Client: A phenylalanine lies on a strand at my binding site, close to an arginine. The target is an Ada DNA repair metal-binding domain-containing protein, possibly just one domain of it, and the binder is a nanobody.

Target: MSRPFLLLGPQGQPVQSTEPGTLGGHRQSRIYGRLDCPAALRAMARGGYVAHRVFFLDEATARSAGYRPCAVCMPGEYAKWKVQYSM

Starting nanobody: QVQLVESGGGLVQAGGSLRLSCAASGSTFPPGIMGWYRQAPGKQRDFLAVINIRGNTIYADSVKGRFTISRDNAKNTAYLQMNSLKVEDTAVYYCAAEDRRDPGYLYWGQGTQVTVSS

A model of the two together, with the target as the first chain:
């Protein structure tokens, strides 16, 4: 009935899903965030961002695909990621 | 396919108000980010406002305080309330939306003419 959702899988590959993505991402910067992220909204307003827009089923998938959490809308997750990355 | 249909344009005197609507059809799932843009003759298409699925908004400085974007996700519709209109606001107004099923570009409506007379 409805067309499937085009998401990125755990290796960054395109996958079709019967469920919508719960997180958005930017394929050039490799940043993921909440669907209501204000930084993503600002990037959309400036233009060019939508061409790189991707969606993920969940955070585990985004992390497996090599994306890091957005420092603006997911600051706690970013702080944890940044500590690991520095070590 | 997502199809966008704008309505509510027309002729209005300076200082007046108009409300534009943009209905998204061809999908049972709400669009992602929706936005309003405009293009005056001989000019580039200008950004006006965007709104995400939770209702957060960003406005161009030129319309901030005068224009308000909103959305009704149950109707897959976005609105642009335009107050304190100026002659400079004369343009074709376009709705745009993100398709969450097939991301990577914005879908655009055909546009609706707004003409502000002094």
């Amino acid at each position: 009935m409805s067309r499937p959702f085009l998401l990125l899988g755990p290796q960054g590959q395109p996958v079709q899903s019967t469920e919508p993505g719960t997180l958005g991402g930017h394929r050039q910067s490799r940043i993921y965030g909440r669907l209501d992220c204000p930084a993503a909204l600002r990037a959309m307003a400036r233009g060019g961002y939508v061409a790189h827009r991707v969606f993920f089923l969940d955070e585990a998938t985004a992390r497996s695909a090599g994306y890091r959490p957005c420092a603006v809308c997911m600051p706690g997750e970013y702080a944890k990621w940044k500590v690991q990355y520095s070590m | 396919q997502v199809q966008l249909v704008e309505s509510g344009g027309g002729l209005v005197q300076a200082g007046g108000s108009l409300r534009l609507s943009c209905a998204a059809s061809g999908s049972t799932f709400p669009p992602g980010i929706m936005g309003w843009y405009r293009q005056a003759p001989g000019k580039q298409r200008d950004f006006l406002a965007v709104i995400n699925i939770r209702g957060n908004t960003i406005y161009a400085d030129s319309v901030k305080g005068r224009f308000t974007i909103s959305r009704d996700n149950a109707k897959n519709t976005a609105y642009l309330q335009m107050n304190s209109l100026k002659v400079e606001d004369t343009a074709v107004y376009y709705c745009a939306a993100e398709d969450r099923r097939d991301p990577g570009y914005l879908y655009w409506g055909q546009g609706t003419q707004v003409t502000v007379s002094s």

Consultant: Those are the target's F55 and R53, numbering each chain sequentially rather than by an antibody scheme. Every structure and change in binding we discuss is computed, with nothing measured. Each variant is built on the current lead and compared with it.

Client: What does G32->I in CDR1 do?

Consultant: It is expected to help. The glycine has no steady contact, whereas isoleucine rests against the target's L35 and F55, probably covering hydrophobic surface that was going unused. The binder's D102 also gains a salt bridge with target R3. This variant becomes the current lead.

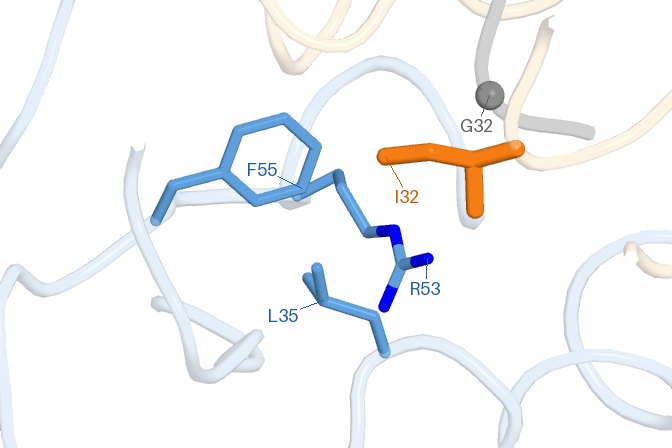
G32->I beside target L35, R53 and F55, with the old side chain gray, the new one orange and target residues blue. Here and below, any dashes link polar atoms that lie close in one sampled model; the text follows the consensus of the predictions, so the two can differ.

Client: And F29->Y, in the same loop?

Consultant: No real change is expected. Either ring lies against the target's F5 and P20, so the added hydroxyl seems to offer little. The lead keeps phenylalanine.

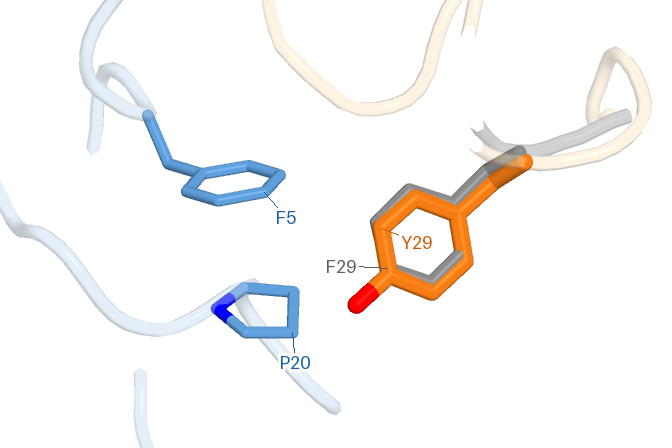
F29->Y with target F5 and P20.

Client: How about R54->Y in CDR2?

Consultant: That is expected to hurt badly. The binder's arginine forms a salt bridge with target D36. Tyrosine still touches D36 and adds L35, but it has no positive charge, which is the likely problem. Some CDR3 contacts go too, including the backbone hydrogen bond from binder R101 to target L6.

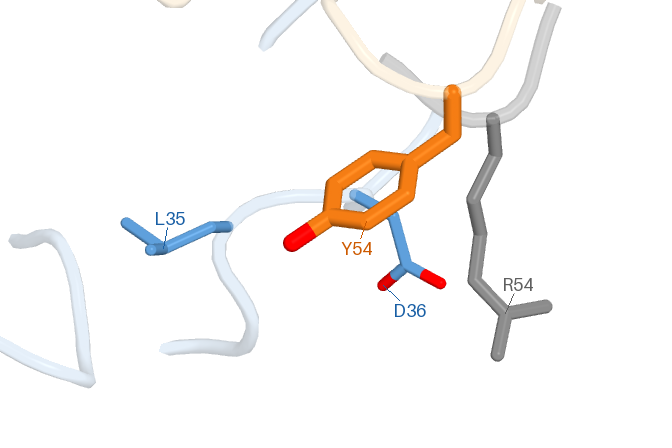
R54->Y with target L35 and D36.

Client: What happens with I33->F in CDR1?

Consultant: Predicted binding stays about level. Isoleucine meets L41 and M44 on a target helix, and phenylalanine keeps both while reaching A40. There appears to be room for a larger hydrophobic group but no reward for it, so isoleucine stays.

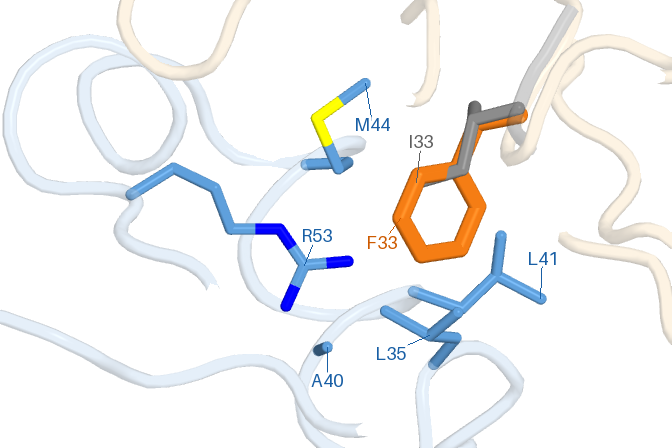
I33->F among target L35, A40, L41, M44 and R53.

Client: In CDR3, what about P103->T?

Consultant: This mutation is expected to hurt. Proline nestles against the target's L6, R53, V54 and F55. Threonine keeps L6 and F55 and hydrogen-bonds to the R53 backbone, but binder R100 loses its hold on target P20 and G21. Proline's rigid ring may help set the loop's shape.

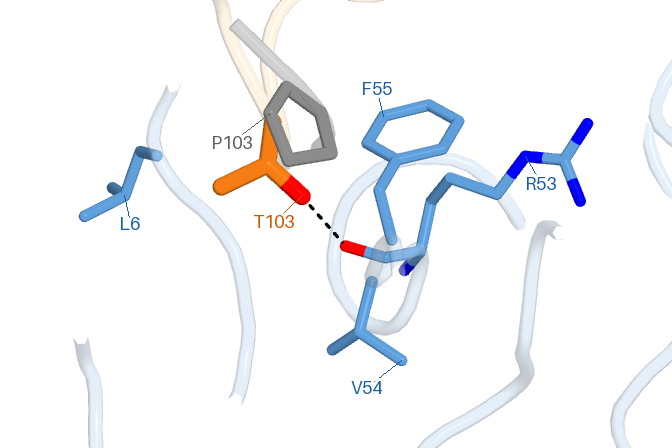
P103->T with target L6, R53, V54 and F55.

Client: And its neighbor, G104->L?

Consultant: The expectation is that it hurts. Glycine only grazes the target's V50, A51 and R53. Leucine settles against A51, while the binder loses the D102 salt bridge to R3 and the contact of P103 with L6. That small gain probably fails to repay the disturbance to the loop.

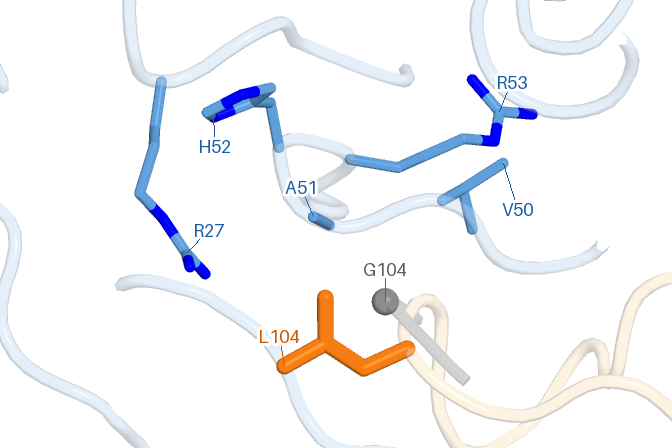
G104->L near target R27, V50, A51, H52 and R53.

Client: Suppose we combine F29->L + D102->P + L106->F, across CDR1 and CDR3?

Consultant: Together they are expected to hurt a great deal. Leucine at 29 still meets the target's F5 and P20, and phenylalanine at 106 adds target M44 to its contact with V50. Proline at 102 trades the R3 salt bridge for contact with P4, and binder R101 stops leaning on R3. A proline could distort the loop, but no single mutation can be blamed.

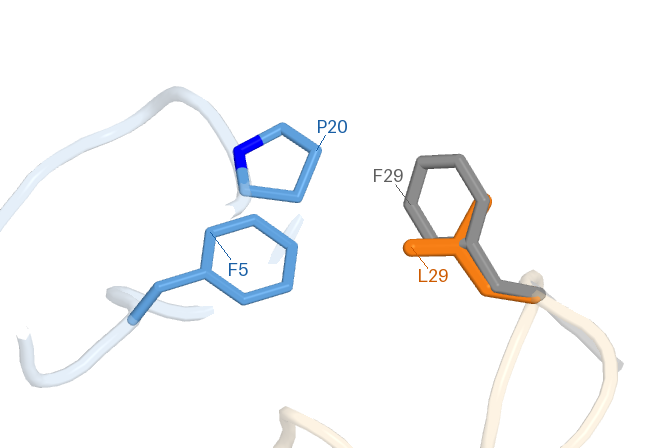
F29->L with target F5 and P20.

Client: What about I53->V in CDR2?

Consultant: It should make little difference. Both side chains merely brush the target's D36, so removing a carbon has little to disturb. The lead is unchanged.

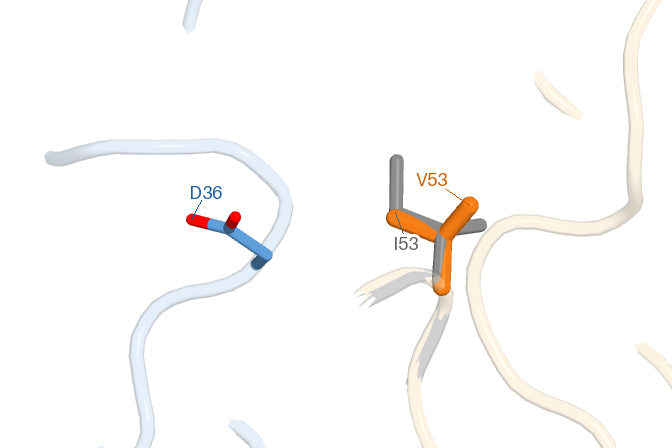
I53->V near target D36.

Client: How does G104->D fare in CDR3?

Consultant: It is expected to hurt. Aspartate comes near the target's R27, V50 and R53, yet forms no salt bridge with either arginine. As with leucine, binder D102 loses R3 and P103 loses L6, suggesting another disturbed loop with little in return.

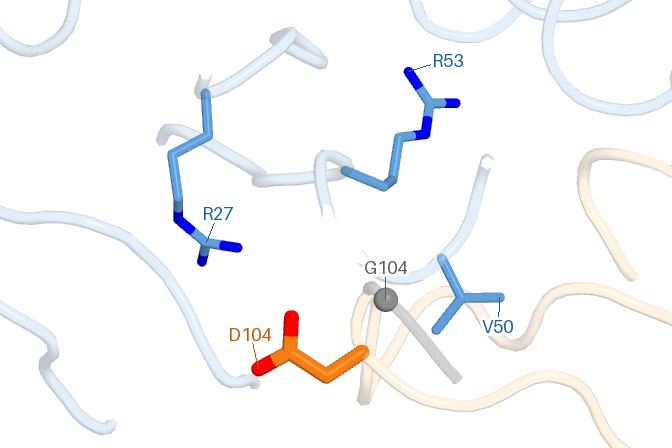
G104->D near target R27, V50 and R53.

Client: And I32->V + N56->D + Y105->L, one in each CDR?

Consultant: The set comes out about even in the predictions and is not adopted. Valine at 32 keeps the target's L35 but no longer reaches F55. Position 56 stays at the fringe of target D36 and L41, and 105 at the fringe of target V50. Small effects could be cancelling.

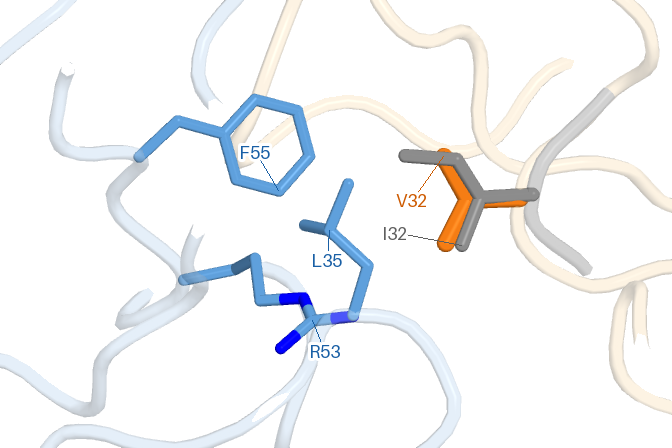
I32->V with target L35, R53 and F55.

Client: What of I32->T + I33->E in CDR1, along with V50->T in CDR2?

Consultant: That combination is expected to hurt. Position 32 keeps the target's F55 but loses L35, while 33 still meets L41 and M44, and 50 still meets L41. All three put polar or charged groups against hydrophobic surface, where shedding water is probably costly. The backbone bond from binder R101 to target L6 also disappears. Their separate shares are unknown.

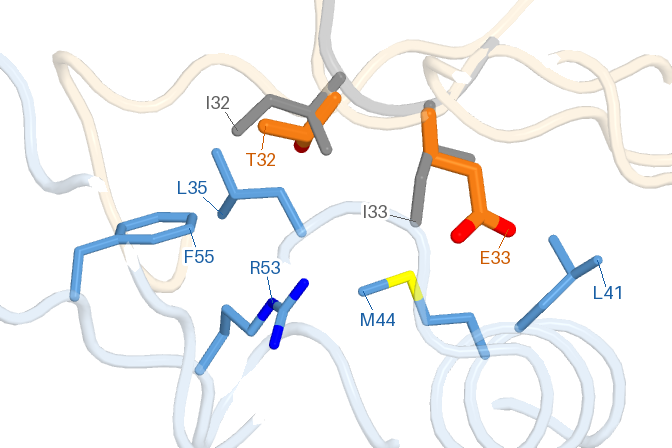
I33->E + I32->T among target L35, L41, M44, R53 and F55.

Client: What does N56->L do in CDR2?

Consultant: Leucine here is expected to help. Asparagine only skims the target's D36, P38 and L41, whereas leucine sits firmly against P38 and L41. A nonpolar side chain plausibly suits that helix surface better than an amide. This becomes the current lead, carrying I32 and L56.

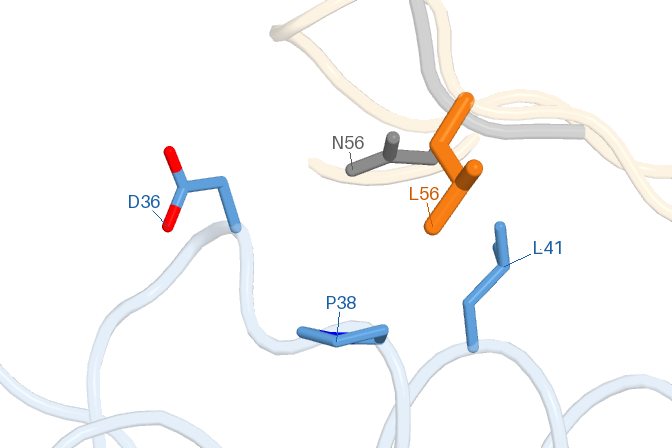
N56->L with target D36, P38 and L41.

Client: And E98->D in CDR3?

Consultant: Binding is expected to hold steady. The shorter aspartate gives up contact with the target's M44 and F55 but preserves the salt bridge to R53, which suggests that charge matters more than reach here. Glutamate stays.

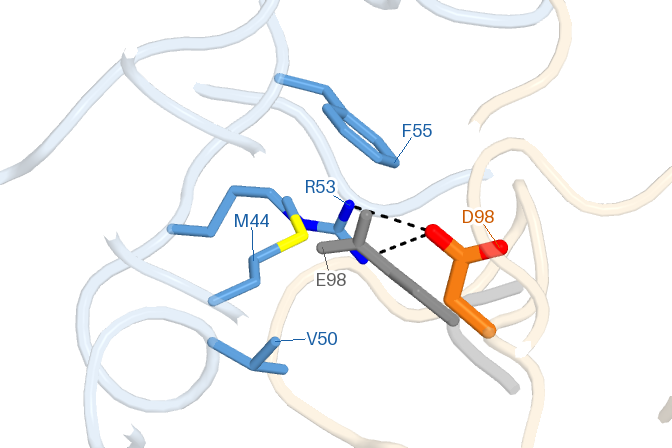
E98->D with target M44, V50, R53 and F55.

Client: How about I58->P in CDR2?

Consultant: Here proline is expected to hurt. Isoleucine spans L41, R42 and A45 on the target's helix, and proline loses R42. Shorter reach may explain it, as may proline's constraint on the backbone.

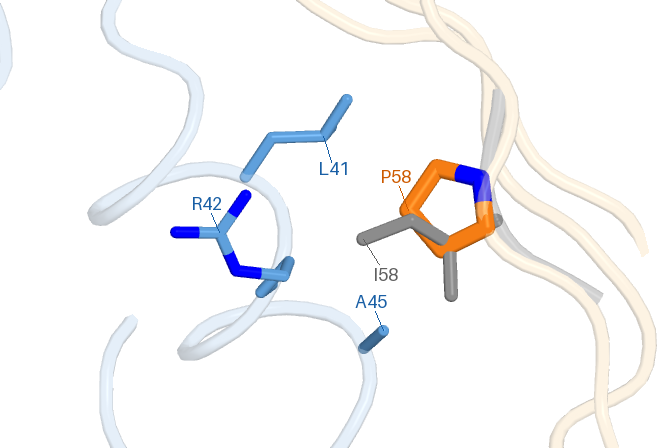
I58->P with target L41, R42 and A45.

Client: What about F29->Y + D99->T + Y105->K, in CDR1 and CDR3?

Consultant: The predicted effect is neutral, so the lead stands. Tyrosine at 29 again meets the target's F5 and P20. Position 99 goes from skimming target R3 and F55 to skimming only F55, and 105 remains marginal. A few neighboring contacts fade, including binder R100's hydrogen bond to target G21, at no apparent net cost.

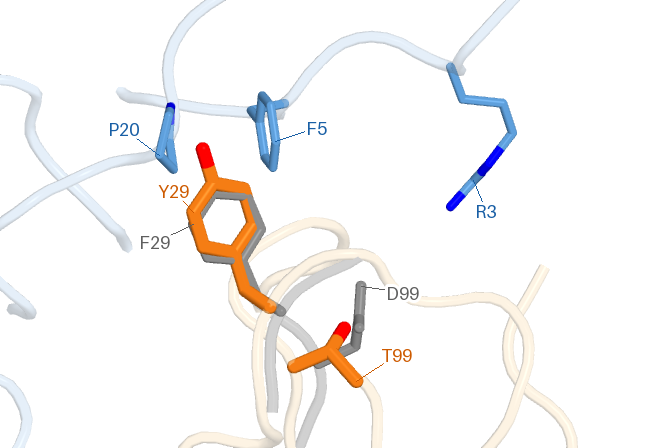
F29->Y + D99->T near target R3, F5 and P20.

Client: And D102->S in CDR3?

Consultant: Little change is expected. Serine forfeits the salt bridge to the target's R3 and only grazes L6. That bridge therefore seems dispensable, and its loss alone is unlikely to explain the earlier setbacks. The lead retains aspartate.

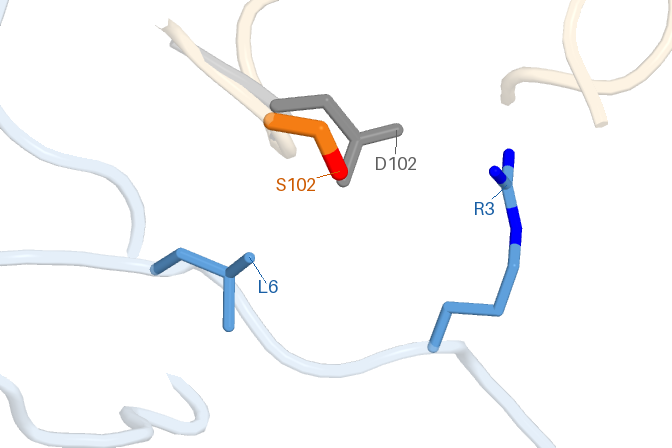
D102->S near target R3 and L6.

Client: What happens with P103->V, next door?

Consultant: Valine is expected to hurt. It keeps the target's L6 and V54 but lets go of R53 and F55, although binder G104 gains a backbone hydrogen bond with R53. Since polar threonine and nonpolar valine both fall short, proline's shape is probably what counts.

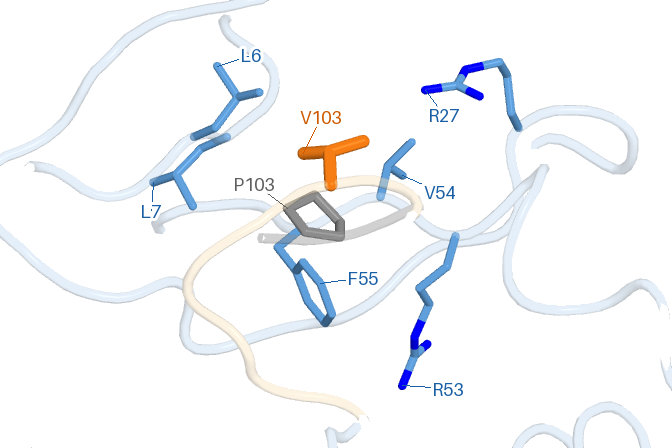
P103->V among target L6, L7, R27, R53, V54 and F55.

Client: And I53->L in CDR2 with G104->Y + Y105->K in CDR3?

Consultant: These are expected to help, and they enter the current lead. Where glycine hardly made contact, tyrosine at 104 lies against the target's R27, H52, R53 and V54, with a backbone hydrogen bond to R53. Binder L53 only brushes target L35 and D36, and K105 only brushes target V50. Binder R100 loses P20 and G21, and P103 loses R53. The broad aromatic ring may repay a loop adjustment as leucine and aspartate do not, but no variant tests it alone.

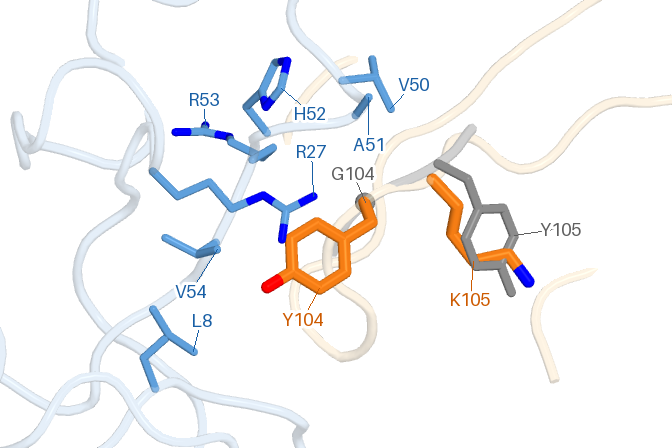
G104->Y + Y105->K near target L8, R27, V50, A51, H52, R53 and V54.

Client: Which design is best overall?

Consultant: That last lead, with G32->I + I53->L + N56->L + G104->Y + Y105->K. It is predicted to bind far better than the starting nanobody, and its modelled interface is confident.

Final nanobody: QVQLVESGGGLVQAGGSLRLSCAASGSTFPPIIMGWYRQAPGKQRDFLAVINLRGLTIYADSVKGRFTISRDNAKNTAYLQMNSLKVEDTAVYYCAAEDRRDPYKLYWGQGTQVTVSS

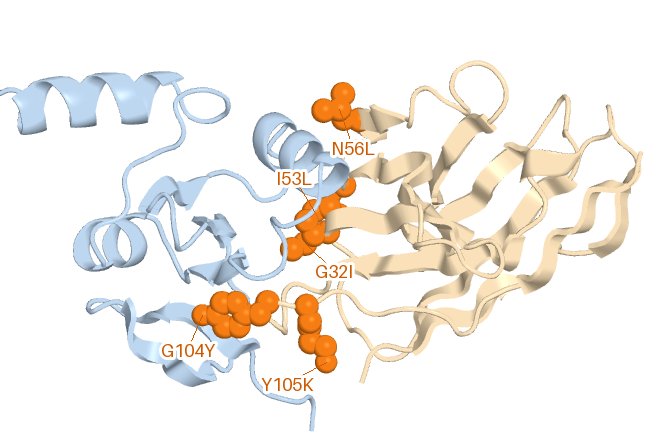
The whole final complex, with the target pale blue, the binder pale orange and side chains that differ from the start as orange spheres.

Client: So what does this target want from a binder?

Consultant: The predictions favor hydrophobic cover with well-placed charges. On the binder, that means isoleucine at 32 against target L35 and F55, leucine at 56 against P38 and L41, and nonpolar side chains at 33, 50 and 58 along the helix bearing L41. Either phenylalanine or tyrosine serves at 29, against target F5 and P20.

They favor arginine at binder position 54 for target D36, and either acid at 98 for target R53. Binder N52 and R101 supply hydrogen bonds to the target's backbone, though neither is varied. In CDR3, proline is preferred at 103, and tyrosine at 104 looks promising in the company of L53 and K105. Positions 53, 99 and 105 seem tolerant, and 102 accepts serine.

The predictions argue against giving up the binder's R54 or P103, putting proline at 58 or placing leucine or aspartate at 104. They also disfavor turning 32, 33 and 50 polar together, and the combination F29->L + D102->P + L106->F.